# Fitting a nanobody to a charged site on a serine/threonine phosphatase

How does a binder grip a surface where charged and greasy side chains sit side by side? Burying a hydrophobic group is favorable, but taking water away from its charged neighbor is costly unless a polar partner replaces it. That problem arises on this target, a serine/threonine protein phosphatase from Alcaligenaceae, or possibly one domain of it.

Target sequence: MDACVGDVRERIAACLSALPLAIEVETPSGVVSVVHADFPYDDWQAIHGATFSSEDEDACLWSIDRYRMQYSQPVRNVRAVVHGHMTLRKPAQLGNVYYIDTDGWQDSGRFTLLDLHTLKSWPR

Starting nanobody: EVQLVESGGGLVQPGGSLRLSCAASGGTIRSYVTGWFRQAPGKEREFVAAISVRYGMTAYADSVKGRFTISADNSKNTAYLQMNSLKPEDTAVYYCAKSKGDFYDDWGQGTLVTVSS

Folding the sequences together gives this model.
């Protein structure tokens, strides 16, 4: 957090820009990747590809289009992809893509916990 | 900022067909979901169809399934709505729009479709 300078807005922007686009968590059963909002491909290796554009990065950060379209094809070369961003009444799953933001910051919402070993969530 | 321009509206008899176009500039049609919406006089704007070029997926309102087909041409950065078997209740101004997060944020000016004898 020390990278932030200037007014609060500029400090927050600098800190957010330093964060990784994705976090890969190795588990015994394979890699589980965490991306804020969406992943715009059917193959996890695309994130390393030379053609992964700034529009693809924007999709990772802000899009809900996979969920909007109910696109259930799994993302290959990764055990699972986990998203927050979009608030739901209960967690959802499309292929190996998991949506776990259940509005836990509000009184009417609940935090969802996802066990990365089993890919089971709590509460039910 | 994406600019969207609809065209292809007009007067058509019941049972007829029209093809609407939504030409985009300032953004790439592959990068978002393109939706078609319509608004008849005195009614709320309603969803008609959507296409994701990225995911190869389409969606339709129940009232138009089997009659309308949404498609896209990436080389022309344009989405299309083919409307067949048109009925008087299809009379409306048709708008295309670009997705942004939970919403559609950039909208075209609209094109009028009138289905009448």
């Amino acid at each position: 957090m020390d990278a932030c300078v200037g007014d609060v807005r500029e400090r927050i922007a600098a800190c957010l820009s330093a964060l990784p686009l994705a976090i890969e968590v190795e588990t015994p059963s394979g890699v589980v990747s965490v991306v804020h909002a969406d992943f715009p491909y059917d193959d996890w290796q695309a994130i390393h590809g030379a053609t992964f554009s700034s529009e693809d990065e924007d999709a990772c950060l802000w899009s809900i289009d996979r969920y909007r379209m109910q696109y259930s094809q799994p993302v290959r070369n990764v055990r699972a992809v986990v998203h927050g961003h979009m608030t739901l009444r209960k967690p959802a799953q499309l292929g190996n893509v998991y949506y776990i933001d259940t509005d836990g910051w509000q009184d009417s919402g609940r935090f969802t916990l996802l066990d990365l070993h089993t890919l089971k969530s709590w509460p039910r | 900022e994406v600019q969207l321009v609809e065209s292809g509206g007009g007067l058509v008899q019941p049972g007829g067909s029209l093809r609407l176009s939504c030409a985009a500039s300032g953004g790439t049609i592959r990068s978002y979901v393109t939706g078609w919406f319509r608004q008849a006089p005195g009614k709320e704007r309603e969803f008609v169809a959507a296409i994701s070029v990225r995911y190869g997926m389409t969606a339709y309102a129940d009232s138009v399934k089997g009659r309308f087909t949404i498609s896209a041409d990436n080389s022309k950065n344009t989405a299309y709505l083919q409307m067949n078997s048109l009925k008087p209740e299809d009379t409306a101004v048709y708008y295309c729009a670009k997705s942004k997060g939970d919403f559609y944020d950039d909208w075209g000016q609209g094109t009028l479709v009138t289905v009448s004898s």

Numbering runs sequentially along each chain, with no antibody scheme. All structures and effects on binding are computed judgments of a modelled interface, not measurements.

The target offers acidic E55 and D56, a helical stretch bearing I64, D65, R68 and M69, and loops carrying D38, P40, Y41 and Y71. Each variant is compared with the baseline, the best design so far.

## CDR3 and the helical stretch

In the binder's CDR3, S99 hydrogen-bonds to the target's D65, while Y104 grazes the target's R68. Could S99D/Y104F boost predicted binding?

No, it is predicted to reduce binding sharply, and no reliable pose emerges. Aspartate would replace a hydrogen-bond donor with a negative charge facing the target's D65. That repulsion is a plausible cause, though Y104F is not tested separately.

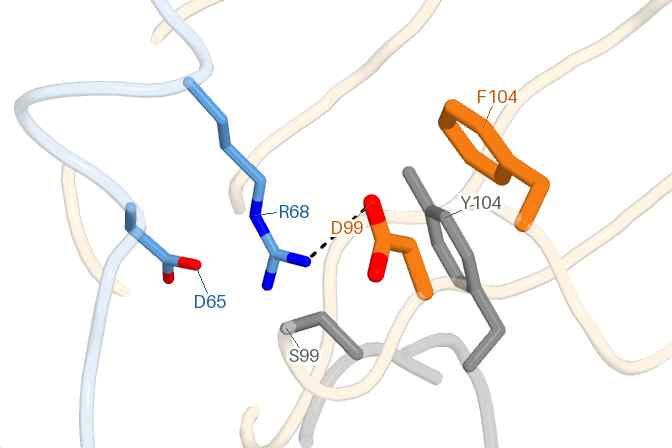
S99D/Y104F near the target's D65 and R68, with old side chains in gray, new ones in orange and target residues in blue. Dashes in these pictures mark polar contacts in a single prediction; some don't hold up in repeat predictions, and the text doesn't count them.

Is S99I, which replaces the same partner of the target's D65, a neutral change?

No, it is predicted to be highly detrimental, again leaving no dependable pose. Isoleucine cannot make the hydrogen bond, and in this setting its branched bulk may crowd a carboxylate left without a partner.

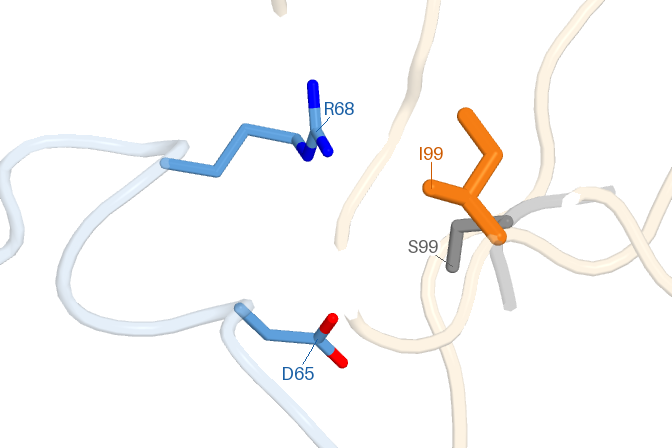
S99I beside the target's D65 and R68.

Does S99A, which removes only the hydroxyl that bonds to the target's D65, represent an improvement?

No, the prediction is a regression, though a milder one. Alanine merely brushes the target's D65 and R68. Since it adds no bulk, the result suggests that the hydrogen bond itself matters in the starting design.

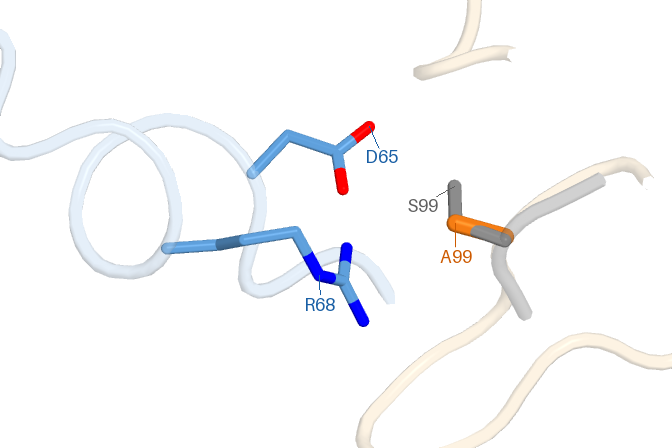
S99A with the target's D65 and R68.

The binder's S52, in CDR2, rests against the target's M69. The binder's S99 bonds to the target's D65, and its F103 skims the target's R68. Is S52R/S99I/F103G predicted to be the better binder?

Yes, it is predicted better and becomes the baseline. The binder's R52 forms salt bridges with the target's D38 and D65, hydrogen-bonds to S63, and packs against P40, D65 and M69. The binder's I99 lies against the target's R68, which G103 scarcely reaches.

The pose also shifts. The binder's R54 leaves the target's P40 and gains contacts with S53 and E55. The binder's Y55 trades its bond to the target's D38 for packing on Y41, and its V33 loses touch with the target's R68.

Why is isoleucine tolerated now? Arginine may have taken over the pairing with the target's D65, freeing binder position 99 to be hydrophobic. With three simultaneous substitutions, however, none can claim the gain alone.

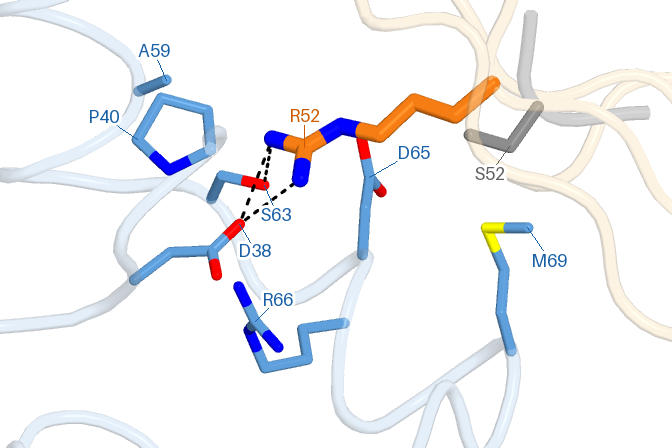
S52R among the target's D38, P40, S63, D65, R66 and M69.

## CDR2 and the target's loops

The binder's R52 bridges the target's D38 and D65, while its M57 lies against the target's P40, Y41 and Y71. Is predicted binding worse or better with R52S/M57D?

It is predicted to be far worse, with no credible pose. Serine cannot span the two carboxylates, and aspartate brings a charge to a patch of rings. Either could be responsible. The reversion also pairs the binder's S52 with I99, a combination that fared badly before.

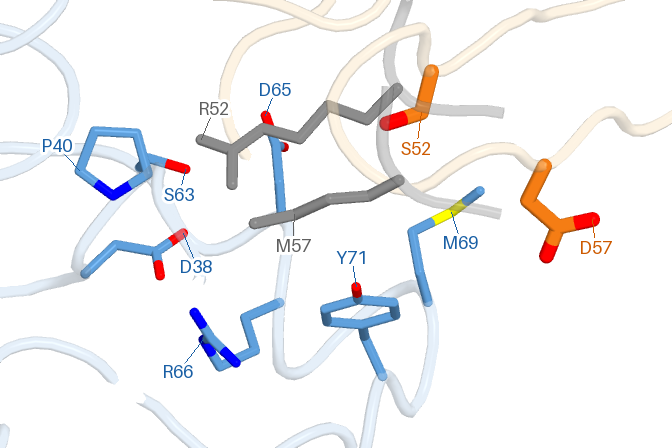
R52S/M57D with the target's D38, P40, D65, M69 and Y71.

Suppose only the binder's M57 changes, at its contact with the target's P40, Y41 and Y71. Would you agree that M57E is expected to bind better than the baseline?

The prediction disagrees: modelled binding is far worse, and no pose settles. One acidic substitution here is enough, even with the binder's R52 intact. Methionine probably suits these rings because it is flexible and nonpolar, whereas a carboxylate would shed water for little return.

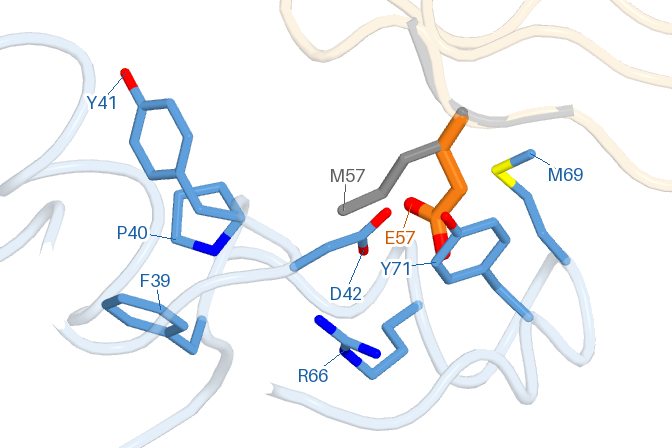
M57E laid onto the earlier design's pose, near the target's P40, Y41, D42 and Y71.

## Around the target's R68 and M69

The binder's V33, in CDR1, sits against the target's D65 and M69, and its K100 makes no lasting contact. Could V33F/K100I strengthen modelled binding?

No, it is predicted to weaken it. F33 touches the same target residues as valine, and I100 only grazes the target's R68. Meanwhile, the binder's R52 loses its contacts with the target's D38, P40 and S63. The larger ring may displace that arginine, although K100I could contribute.

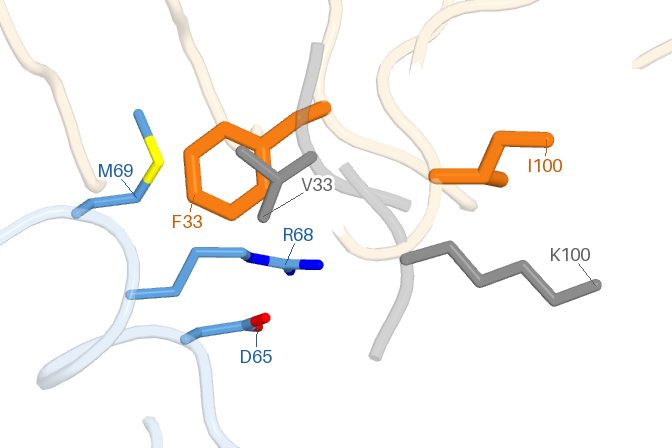
V33F/K100I with the target's D65, R68 and M69.

The binder's I99 packs against the target's R68, and its G101 lightly touches the target's I64 and R68. Is I99K/G101D neutral?

No, it is predicted to be detrimental. K99 still meets the target's R68 but brings a like charge close to it, while D101 forms no compensating salt bridge. The binder's R52 also slips off the target's P40. Repulsion is a reasonable explanation, but losing a flexible glycine may matter too.

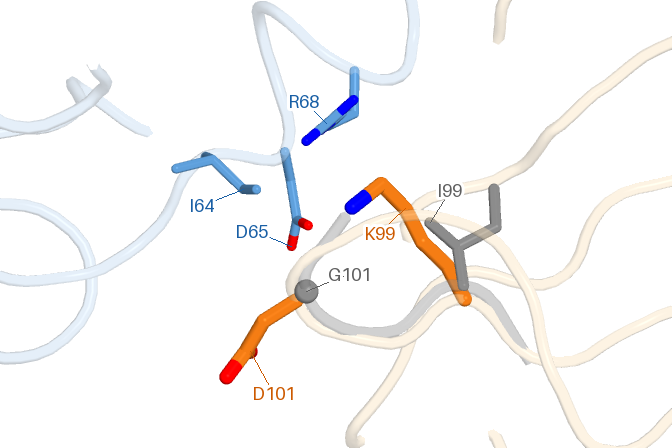
I99K/G101D near the target's I64, D65 and R68.

The binder's D102 has only glancing contact with the target's I64 and R68. Does D102Q represent an improvement?

No, predicted binding is about the same, so the baseline stands. Glutamine makes the same faint contacts, suggesting that the negative charge contributes little here.

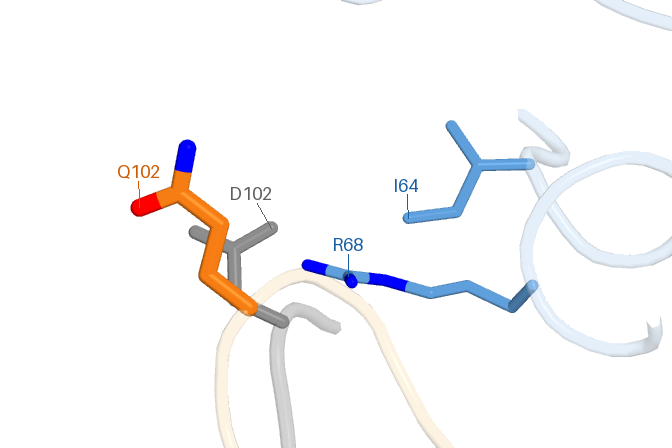
D102Q beside the target's I64 and R68.

The binder's A59, in CDR2, rests on the target's M69, and its D102 still skims the target's I64 and R68. Is A59V/D102Q predicted to be the better binder?

Yes, it is predicted better, and both substitutions carry forward. V59 reaches the target's Y71 as well as M69, although the binder's A50 loses contact with that methionine. Q102 only brushes the target's R68. Because D102Q alone is neutral, the gain probably comes from valine filling more of the hydrophobic surface.

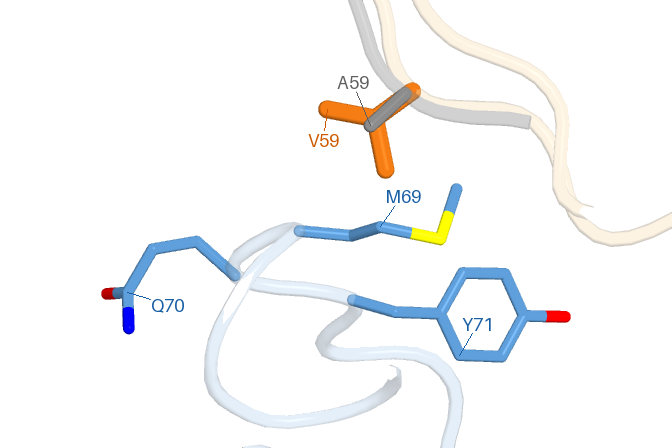
A59V with the target's M69, Q70 and Y71.

The binder's Y104 has no steady contact with the target in this baseline. Is predicted binding worse or better with Y104W?

It is predicted to be better, and this variant becomes the baseline. W104 packs against the target's R68, and the binder's A50 regains the target's M69. The broader indole ring likely reaches where tyrosine does not, offering a surface suited to arginine's long chain and flat, charged tip.

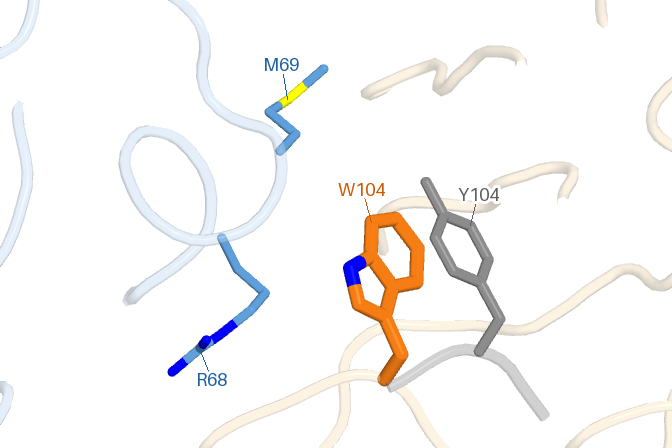
Y104W near the target's R68 and M69.

## The acidic patch and the helical face

The binder's R54 forms salt bridges with the target's E55 and D56 and hydrogen-bonds to S53. The binder's V59 contacts the target's M69 and Y71. Would you agree that R54H/V59Y is expected to bind better than the baseline?

The prediction disagrees: it is far worse, with no trustworthy pose. Histidine is shorter than arginine and mostly uncharged at neutral pH, so it would serve the acidic pair poorly. Tyrosine may also overfill the space that suits valine. The two effects cannot be separated.

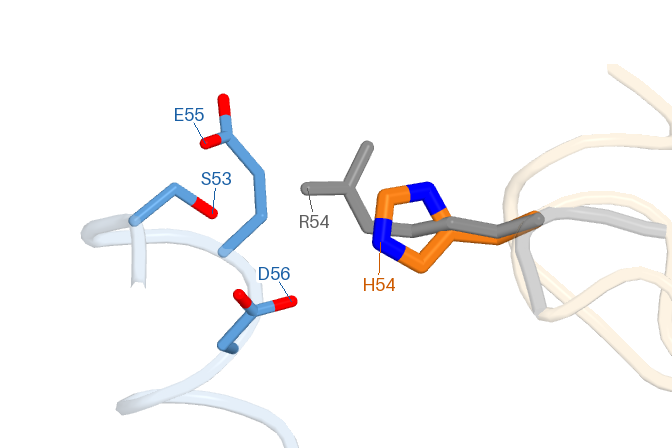
R54H laid onto the earlier design's pose, with the target's S53, E55 and D56.

The binder's V33 touches the target's D65 and M69, and its I99 now contacts both I64 and R68 of the target. Could V33P/I99L boost predicted binding?

No, it is predicted to reduce binding. P33 keeps valine's partners, but L99 retains only the target's R68. The binder's A50 loses the target's M69, and its Q102 loses a backbone hydrogen bond to the target's R68. Leucine's different branching or proline's constrained backbone may disturb the fit.

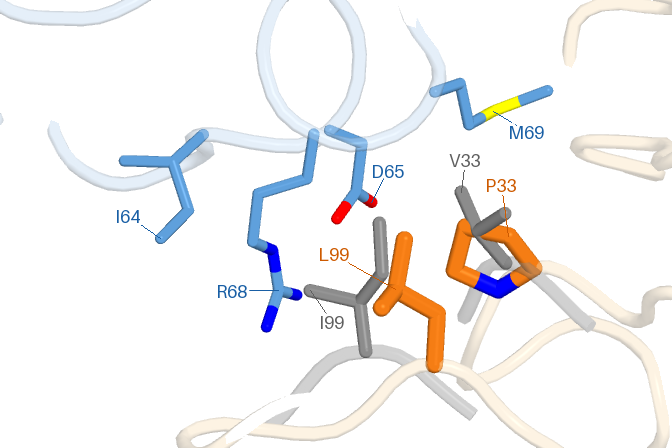
V33P/I99L with the target's I64, D65, R68 and M69.

The binder's G103 hardly reaches the target's I64 and R68. Is G103D a neutral change?

Yes, it is predicted to be about neutral and is not kept. D103 forms a salt bridge with the target's R68, while the binder's I99 and Q102 gain packing on the target's D65 and I64, respectively. The contacts alone do not explain why no gain follows.

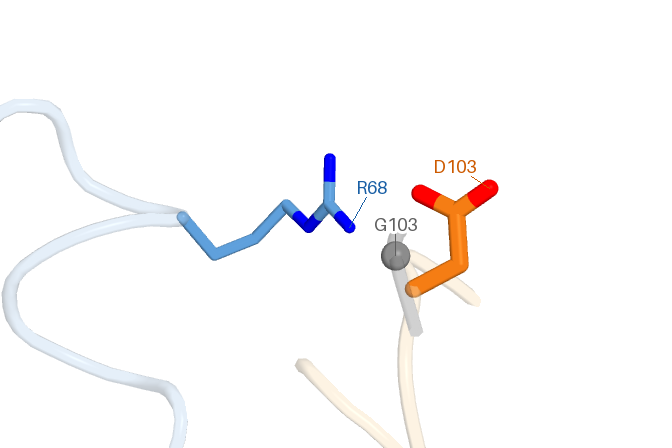
G103D beside the target's R68.

The binder's G101 just grazes the target's I64. Does G101V represent an improvement?

No, predicted binding is roughly level, and the baseline stays. V101 packs against the target's I64 and makes a backbone hydrogen bond to R68. However, the binder's Q102 loses its own bond to that arginine, and its A50 loses the target's M69. The gains and losses may cancel.

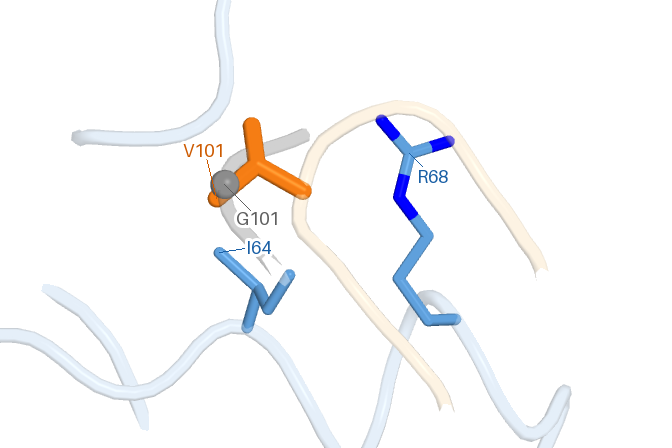
G101V near the target's I64 and R68.

## What the target wants

The best design carries S52R/A59V/S99I/D102Q/F103G/Y104W. It is predicted to bind far better than the starting nanobody, though its modelled interface is only moderately certain.

Final nanobody: EVQLVESGGGLVQPGGSLRLSCAASGGTIRSYVTGWFRQAPGKEREFVAAIRVRYGMTVYADSVKGRFTISADNSKNTAYLQMNSLKPEDTAVYYCAKIKGQGWDDWGQGTLVTVSS

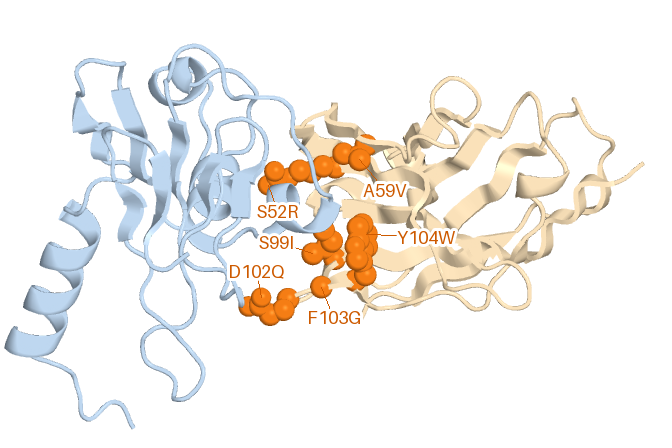
The final complex, with the target in pale blue, the binder in pale orange and side chains that differ from the start as orange spheres.

The predictions favor long, positive side chains facing the target's acids: binder R52 for the target's D38 and D65, and binder R54 for its E55 and D56. They also favor well-fitted nonpolar packing. The binder's Y55 and M57 cover the target's P40 and Y41, while its V33, A50 and V59 surround the target's M69. The target's R68 is best served by packing from the binder's I99 and W104, though isoleucine succeeds only in designs that also carry R52 and have lost F103.

The same predictions argue against acid at binder position 57 and against leaving the target's D65 without a polar partner. More tentatively, since these substitutions come in pairs, they discourage charge at binder position 99, large rings at 33 or 59, and proline at 33. Extra contacts from binder positions 101 and 103, even a salt bridge, bring no predicted gain.